Substitutions in a nanobody directed at a Rho-binding antiterminator

The target is the Rho-binding antiterminator of a Chitinophagaceae bacterium, or possibly one domain of it. Its site is an acidic helical surface bordered by strands and loops, and the binder is a 125-residue nanobody.

Target sequence: METNQTEKYVPINCDFYDELEALATIGKRVNVIYQEGGSQVETAGVVRDLYAHDGIEYMKLDTGVIFRLDKLVQIDGKIPPNVC

Starting nanobody: QVQLVESGGGSVQAGGSLRLSCAASGKFSGVVIMGWFRQAPGKEREGVAALTLRLGKPYYADSVKGRFTVSLDNAKNTVYLQMNSLKPEDTALYYCAAIVYGGGSDHPSGRTYYWGQGTQVTVSA

Structure prediction before any mutation:
Amino acid sequence: METNQTEKYVPINCDFYDELEALATIGKRVNVIYQEGGSQVETAGVVRDLYAHDGIEYMKLDTGVIFRLDKLVQIDGKIPPNVC
Amino acid sequence: QVQLVESGGGSVQAGGSLRLSCAASGKFSGVVIMGWFRQAPGKEREGVAALTLRLGKPYYADSVKGRFTVSLDNAKNTVYLQMNSLKPEDTALYYCAAIVYGGGSDHPSGRTYYWGQGTQVTVSA
Repeated sequence: METNQTEKYVPINCDFYDELEALATIGKRVNVIYQEGGSQVETAGVVRDLYAHDGIEYMKLDTGVIFRLDKLVQIDGKIPPNVC
Repeated sequence: QVQLVESGGGSVQAGGSLRLSCAASGKFSGVVIMGWFRQAPGKEREGVAALTLRLGKPYYADSVKGRFTVSLDNAKNTVYLQMNSLKPEDTALYYCAAIVYGGGSDHPSGRTYYWGQGTQVTVSA
């Protein structure tokens, strides 16, 4: 009997995290591309929250979309920098 | 504890300019983001601009982009909001906010907002 394992989280660059927090602060509508199950998903929404759960950081959009910050590929055309 | 005092509000004709100031004092070293918010009568408070203090990068609500500029004077621990091409729709009570991450980490385990008392901006047609 196999269980699914959560992929190990790699914290994102600290300065980049602050940029995402600024977007949440002003409630900015963004276009994001994130990885989900080996595929890329493109979606748009207002940044509702950034939060952590069990050492993993997430972004939540007003649409209900939630993804891990280490799976973010692009936000408004900006590619996340390497891990700090 | 961070204390914030806004100034620079006033009345101006449409198309005019104002510069708001937000002087910060107290434990400023923990502040990661300075933001400007506004609230018009009968409306919800909305974010207008934010500045990441470590990088100095500004972010703006779409309604003010290209007209407002946020900046920091590190020597004075003072954040400014330069408001150009003002419209009657910009009439509001403007607040400065300082955001501190909880737990002393660079990432949120929680956020604390410190607010100023606000400064009134009135733009007449």

Residues are numbered sequentially along each chain, without an antibody numbering scheme. All structures are computed, and all outcomes are predictions from their interfaces rather than measurements. Each trial makes one substitution in the template, the best design up to that point.

Trial 1 changes tyrosine 101 to phenylalanine in CDR3. The tyrosine lies against target Tyr17, Asp18 and Glu21 and hydrogen bonds to Asp18. The prediction is a poorer binder, and the template stands. Phenylalanine keeps only the Glu21 contact, and binder His107 parts from target Glu57. The missing hydroxyl probably anchors the ring on the acidic helix.

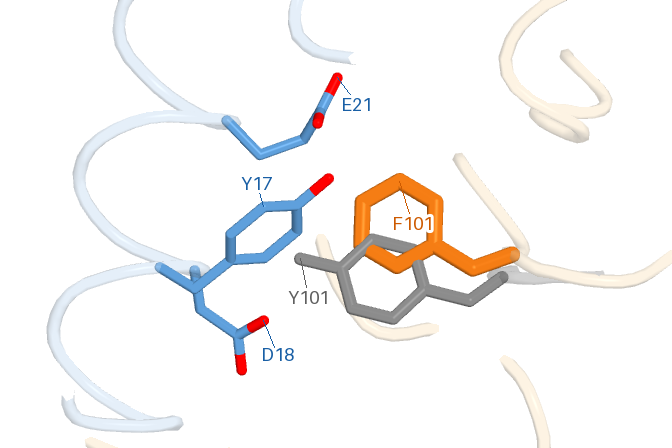
Tyrosine 101 to phenylalanine near target Tyr17, Asp18 and Glu21, with the old side chain gray, the new one orange and target residues blue, as in all close-ups. The close-ups each come from a single predicted structure, whose polar contacts are dashed; only those that persist from model to model count as bonds in the text.

Trial 2 examines leucine 55 to tyrosine in CDR2, where the leucine rests on target Asp15 and Glu19. Predicted binding is greatly diminished. Tyrosine hydrogen bonds to Asp15 but leaves Glu19, while binder Arg54 loses its salt bridge to target Asp18 and binder Tyr101 its packing there. The larger ring appears to gain one bond at its neighbors' expense.

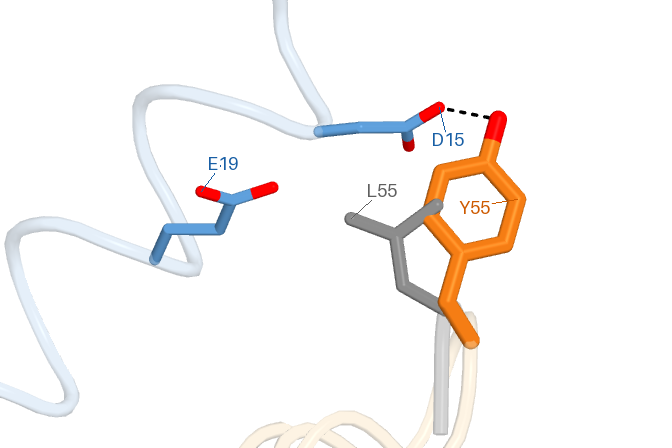
Leucine 55 to tyrosine, with target Asp15 and Glu19.

Trial 3 takes arginine 54 to asparagine, replacing a CDR2 residue that forms salt bridges with target Asp15 and Asp18. With this substitution, the computed affinity falls. Asparagine only grazes the two aspartates, and binder His107 separates from target Glu57. A shorter, neutral side chain presumably lacks both the reach and the charge to pair with these acids.

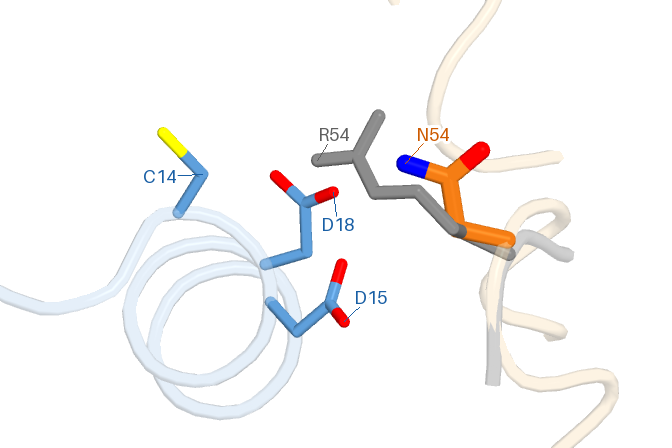
Arginine 54 to asparagine, with target Cys14, Asp15 and Asp18.

Trial 4 changes tyrosine 59 to arginine. This CDR2 tyrosine covers target Glu19, Ala22 and Leu23 and hydrogen bonds to Glu19. Judged against the template, the variant's modelled hold is looser. Arginine touches the same three residues and forms a salt bridge with Glu19, but it also sits near target Lys78. Repulsion from that lysine, and the loss of a ring over a nonpolar patch, may outweigh the new ion pair.

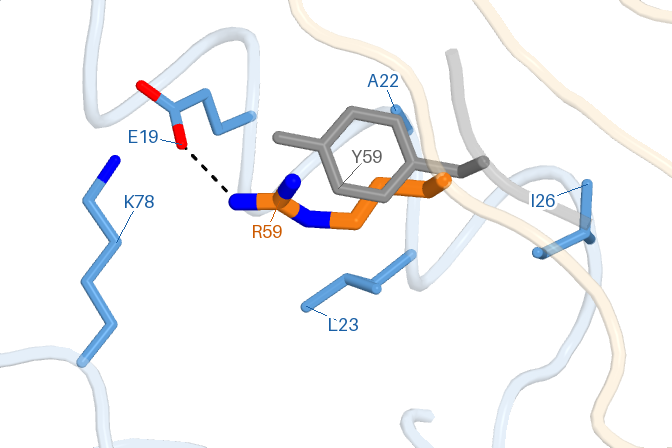
Tyrosine 59 to arginine, with target Glu19, Ala22, Leu23, Ile26 and Lys78.

Trial 5 converts isoleucine 33 to tyrosine in CDR1, where the isoleucine sits against target Glu21 and Ala22. The variant's predicted affinity is far lower than the template's. The complex cannot be modelled with confidence, so there are no new contacts to interpret. One possibility is that the ring is too large for the space against the helix.

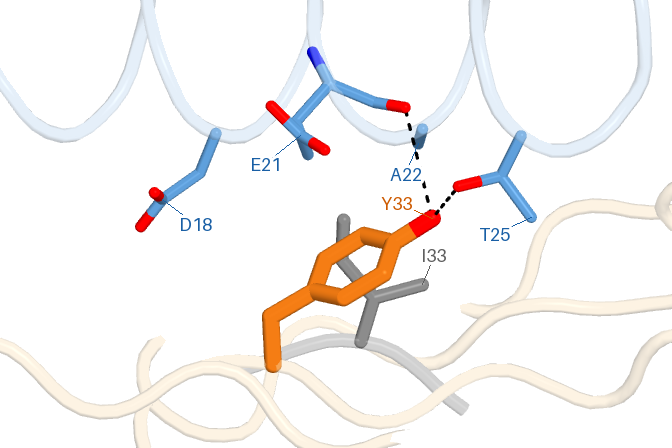
Isoleucine 33 to tyrosine, with target Asp18, Glu21, Ala22 and Thr25.

Trial 6 changes threonine 52 to methionine, at a CDR2 position touching target Asp18. The result is expected to be a weaker binder. Methionine extends to target Glu19, but binder Leu55 loses its contact there and binder Arg54 its salt bridge to Asp18. The long side chain seems to crowd residues that already serve these acids.

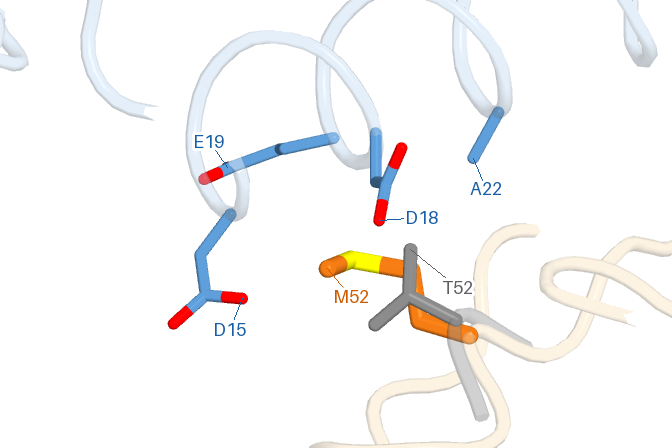
Threonine 52 to methionine, with target Asp15, Asp18, Glu19 and Ala22.

Trial 7 examines isoleucine 33 to threonine, again at the contact with target Glu21 and Ala22. Modelled binding is diminished. Threonine merely brushes target Asp18 and Glu21, and a new contact between binder Ile99 and Glu21 does not compensate. Together with the tyrosine result, this suggests that the position needs a medium-sized hydrophobic side chain.

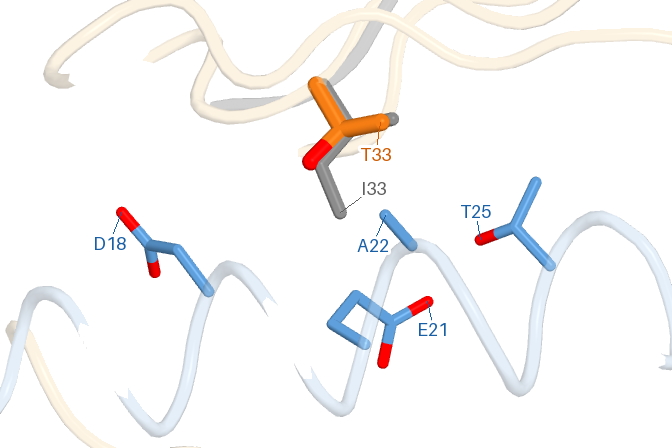
Isoleucine 33 to threonine, with target Asp18, Glu21, Ala22 and Thr25.

Trial 8 takes arginine 111 to threonine in CDR3. The arginine lies along target Glu21 and forms salt bridges with it and Asp49. With threonine in place, the predicted affinity holds about steady, and the template is unchanged. Threonine still touches Glu21, but both salt bridges disappear, as do the contacts of binder His107 with target Glu57. These ion pairs may contribute little net energy, as is common when charges remain exposed to water.

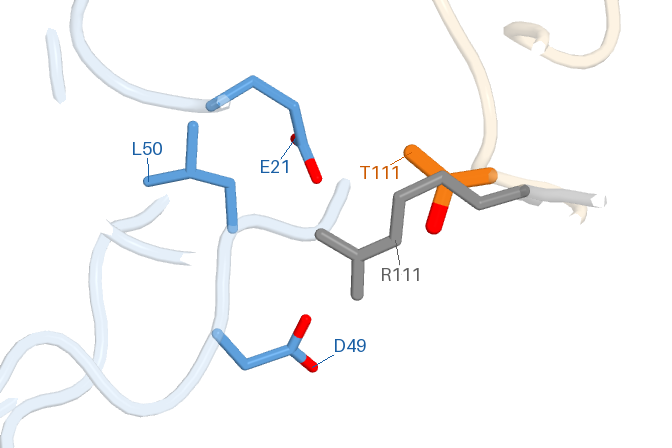
Arginine 111 to threonine, with target Glu21, Asp49 and Leu50.

Trial 9 changes proline 108 to histidine in CDR3, where the proline rests on target Tyr17. Relative to the template, the variant's computed hold is firmer, and it becomes the new template. Histidine lies against target Glu57, on which binder His107 no longer packs. So modest an exchange of contacts hardly explains the gain, which may come from freeing the loop of proline's rigid backbone.

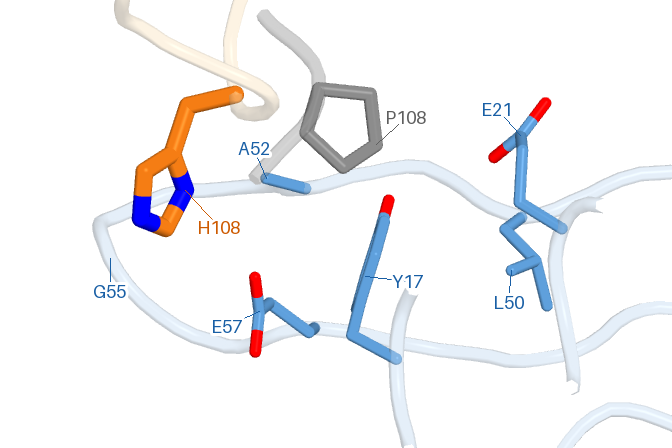
Proline 108 to histidine, with target Tyr17, Glu21, Leu50, Ala52, Gly55 and Glu57.

Trial 10 converts valine 32 to arginine, at a CDR1 position with no consistent target contact. The variant's predicted affinity is higher than the template's, and the substitution is carried forward. Arginine lies against target Asp18 and forms a salt bridge with it, while binder Arg54 gives up its own. Binder Ile33 shifts from target Ala22 to Asp18, and the salt bridge from binder Asp62 to target Lys28 is lost. The benefit plausibly comes from recruiting an idle position to pair with the acidic helix.

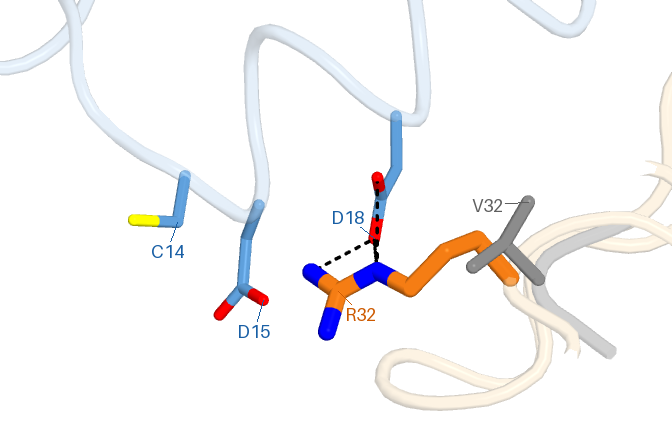
Valine 32 to arginine, with target Cys14, Asp15 and Asp18.

Trial 11 changes histidine 107 to leucine in CDR3. In the current template the histidine touches target Pro11, Ile12, Cys14, Tyr17 and Glu57, with hydrogen bonds to Glu57 and the Ile12 backbone. The prediction is a better binder, which becomes the template. Leucine settles against target Tyr9, Gly55 and Glu57, while binder His108 takes over the Pro11 contact and the bond to Ile12. Binder Asp106 also ceases to sit near the like-charged Glu57. The loop appears to rearrange, adding nonpolar contact and easing a repulsion.

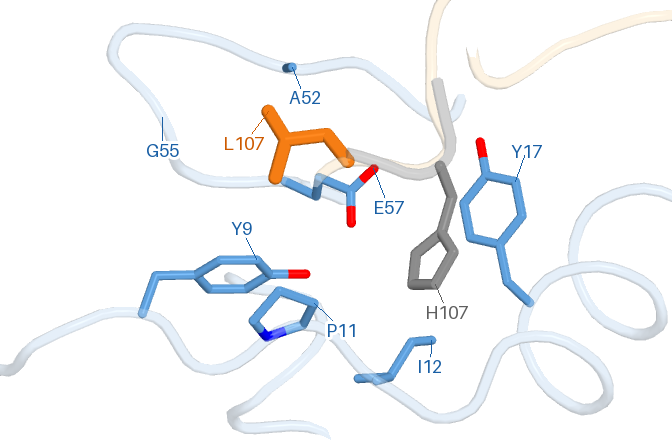
Histidine 107 to leucine, with target Tyr9, Pro11, Ile12, Tyr17, Ala52, Gly55 and Glu57.

Trial 12 examines arginine 32 to phenylalanine, at the residue now paired with target Asp18. Computed binding is sharply diminished. Phenylalanine scarcely reaches Asp18, and binder Tyr101 loses its packing there, although binder Arg54 regains its salt bridge. Since both valine and phenylalanine fare worse than arginine, positive charge probably matters more here than bulk.

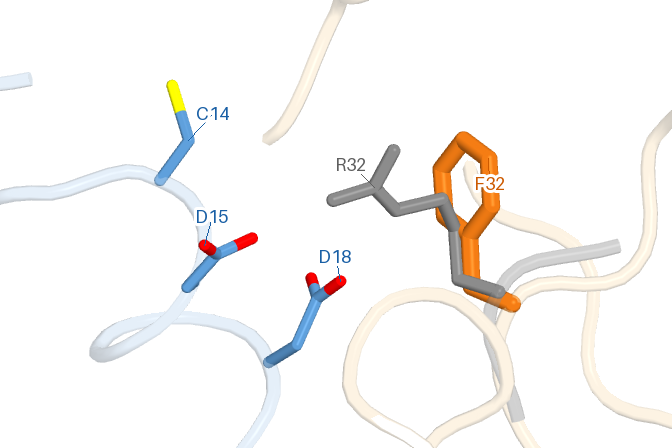
Arginine 32 to phenylalanine, with target Cys14, Asp15 and Asp18.

Trial 13 takes arginine 111 to tyrosine. The arginine now forms salt bridges with target Glu21 and Asp49 and a hydrogen bond to the Leu50 backbone. With tyrosine introduced, the expected affinity falls steeply. The ring lies on target Tyr17 and Glu21 and hydrogen bonds to Asp18, while binder Tyr101 loses both its bond and its packing to Asp18. Because threonine is tolerated in an earlier template, competition with Tyr101 is a likelier cause than lost charge alone.

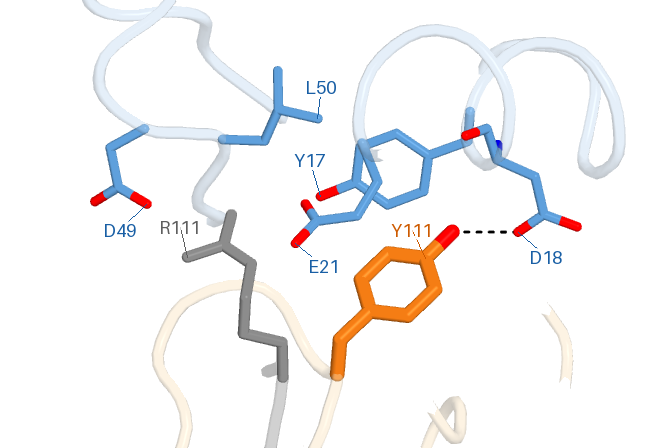
Arginine 111 to tyrosine, with target Tyr17, Asp18, Glu21, Asp49 and Leu50.

Trial 14 changes histidine 108 to valine. The histidine now touches target Pro11, Ile12, Cys14, Tyr17 and Glu57 and hydrogen bonds to Glu57 and the Ile12 backbone. Against the template, the modelled hold is neither clearly firmer nor looser, so histidine stays. Valine only skims target Ala52, but binder Gly104 gains a backbone hydrogen bond to target Glu57, binder Leu107 moves to target Pro11, and binder Asp62 pairs again with target Lys28. These adjustments may offset the loss, implying that the histidine's contacts are replaceable.

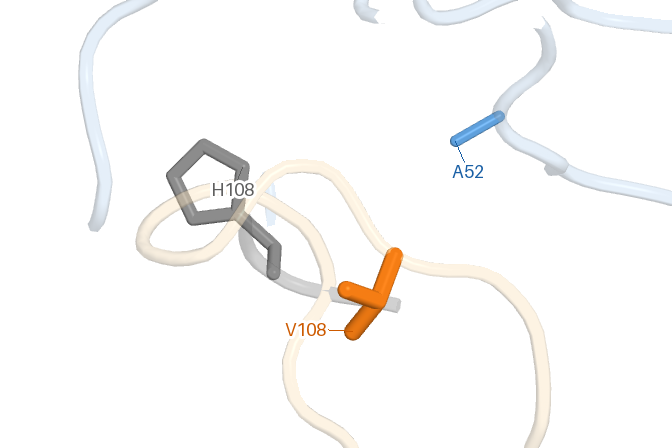
Histidine 108 to valine, with the old binder laid onto the new pose and target Ala52 drawn.

Trial 15 converts threonine 52 to serine, at the CDR2 contact with target Asp18. The predicted affinity is about the same as that of the template, which is retained. Serine hardly touches Asp18, but binder Arg54 and Leu55 both engage it, while binder Tyr59 loses its hydrogen bond to target Glu19. Considering methionine as well, staying small seems more important here than making contact.

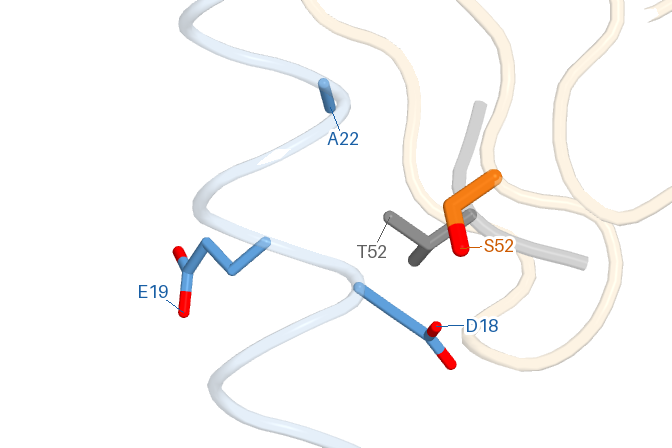
Threonine 52 to serine, with target Asp18, Glu19 and Ala22.

Trial 16 changes leucine 107 to isoleucine, where the leucine meets target Tyr9, Gly55 and Glu57. The prediction is a weaker binder, and leucine stays. Isoleucine rests on target Pro11 instead, and binder His108 loses that contact. Branching closer to the backbone probably keeps it from leucine's place, so hydrophobicity alone appears insufficient.

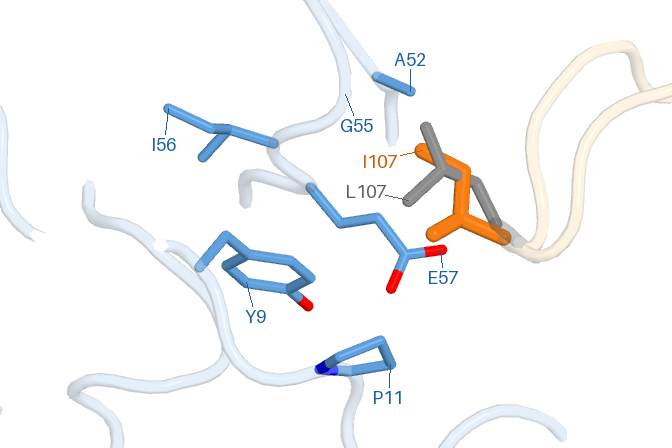
Leucine 107 to isoleucine, with target Tyr9, Pro11, Ala52, Gly55, Ile56 and Glu57.

The best design overall is the template from trial 11, which combines proline 108 to histidine, valine 32 to arginine and histidine 107 to leucine. It is predicted to bind far better than the starting nanobody, with a confidently modelled interface.

Final sequence: QVQLVESGGGSVQAGGSLRLSCAASGKFSGVRIMGWFRQAPGKEREGVAALTLRLGKPYYADSVKGRFTVSLDNAKNTVYLQMNSLKPEDTALYYCAAIVYGGGSDLHSGRTYYWGQGTQVTVSA

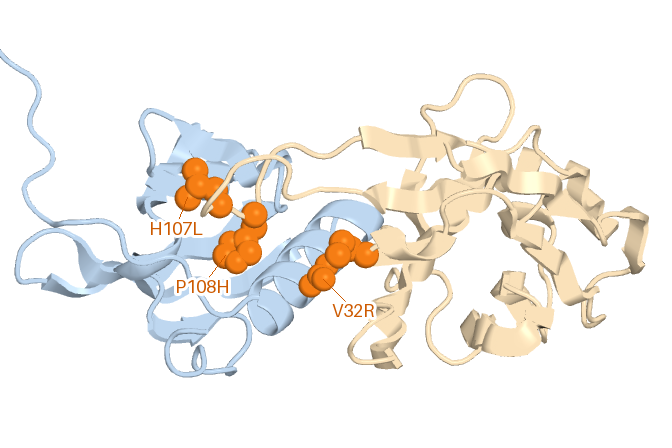
The final complex, with the target pale blue, the binder pale orange and side chains that differ from the start as orange spheres.

Along the target helix, the predictions favor arginines at binder positions 32 and 54, facing Asp18 and Asp15, and tyrosines at 59 and 101, which combine packing with hydrogen bonds to target Glu19 and Asp18. Between them, they favor medium-sized aliphatic side chains at binder Ile33 and Leu55 and a small residue at 52. Beside the helix, leucine is preferred at binder position 107, against target Tyr9 and Gly55. Position 108 accepts histidine or valine, and 111 tolerates threonine, at least in the starting design. The predictions disfavor aromatic rings at binder positions 32, 33, 55 and 111, a long side chain at 52, proline at 108, and arginine at 59, near target Lys78. Above all, they discourage new contacts that displace the binder's existing partners of target Asp18 and Glu19 with bulky, uncharged groups.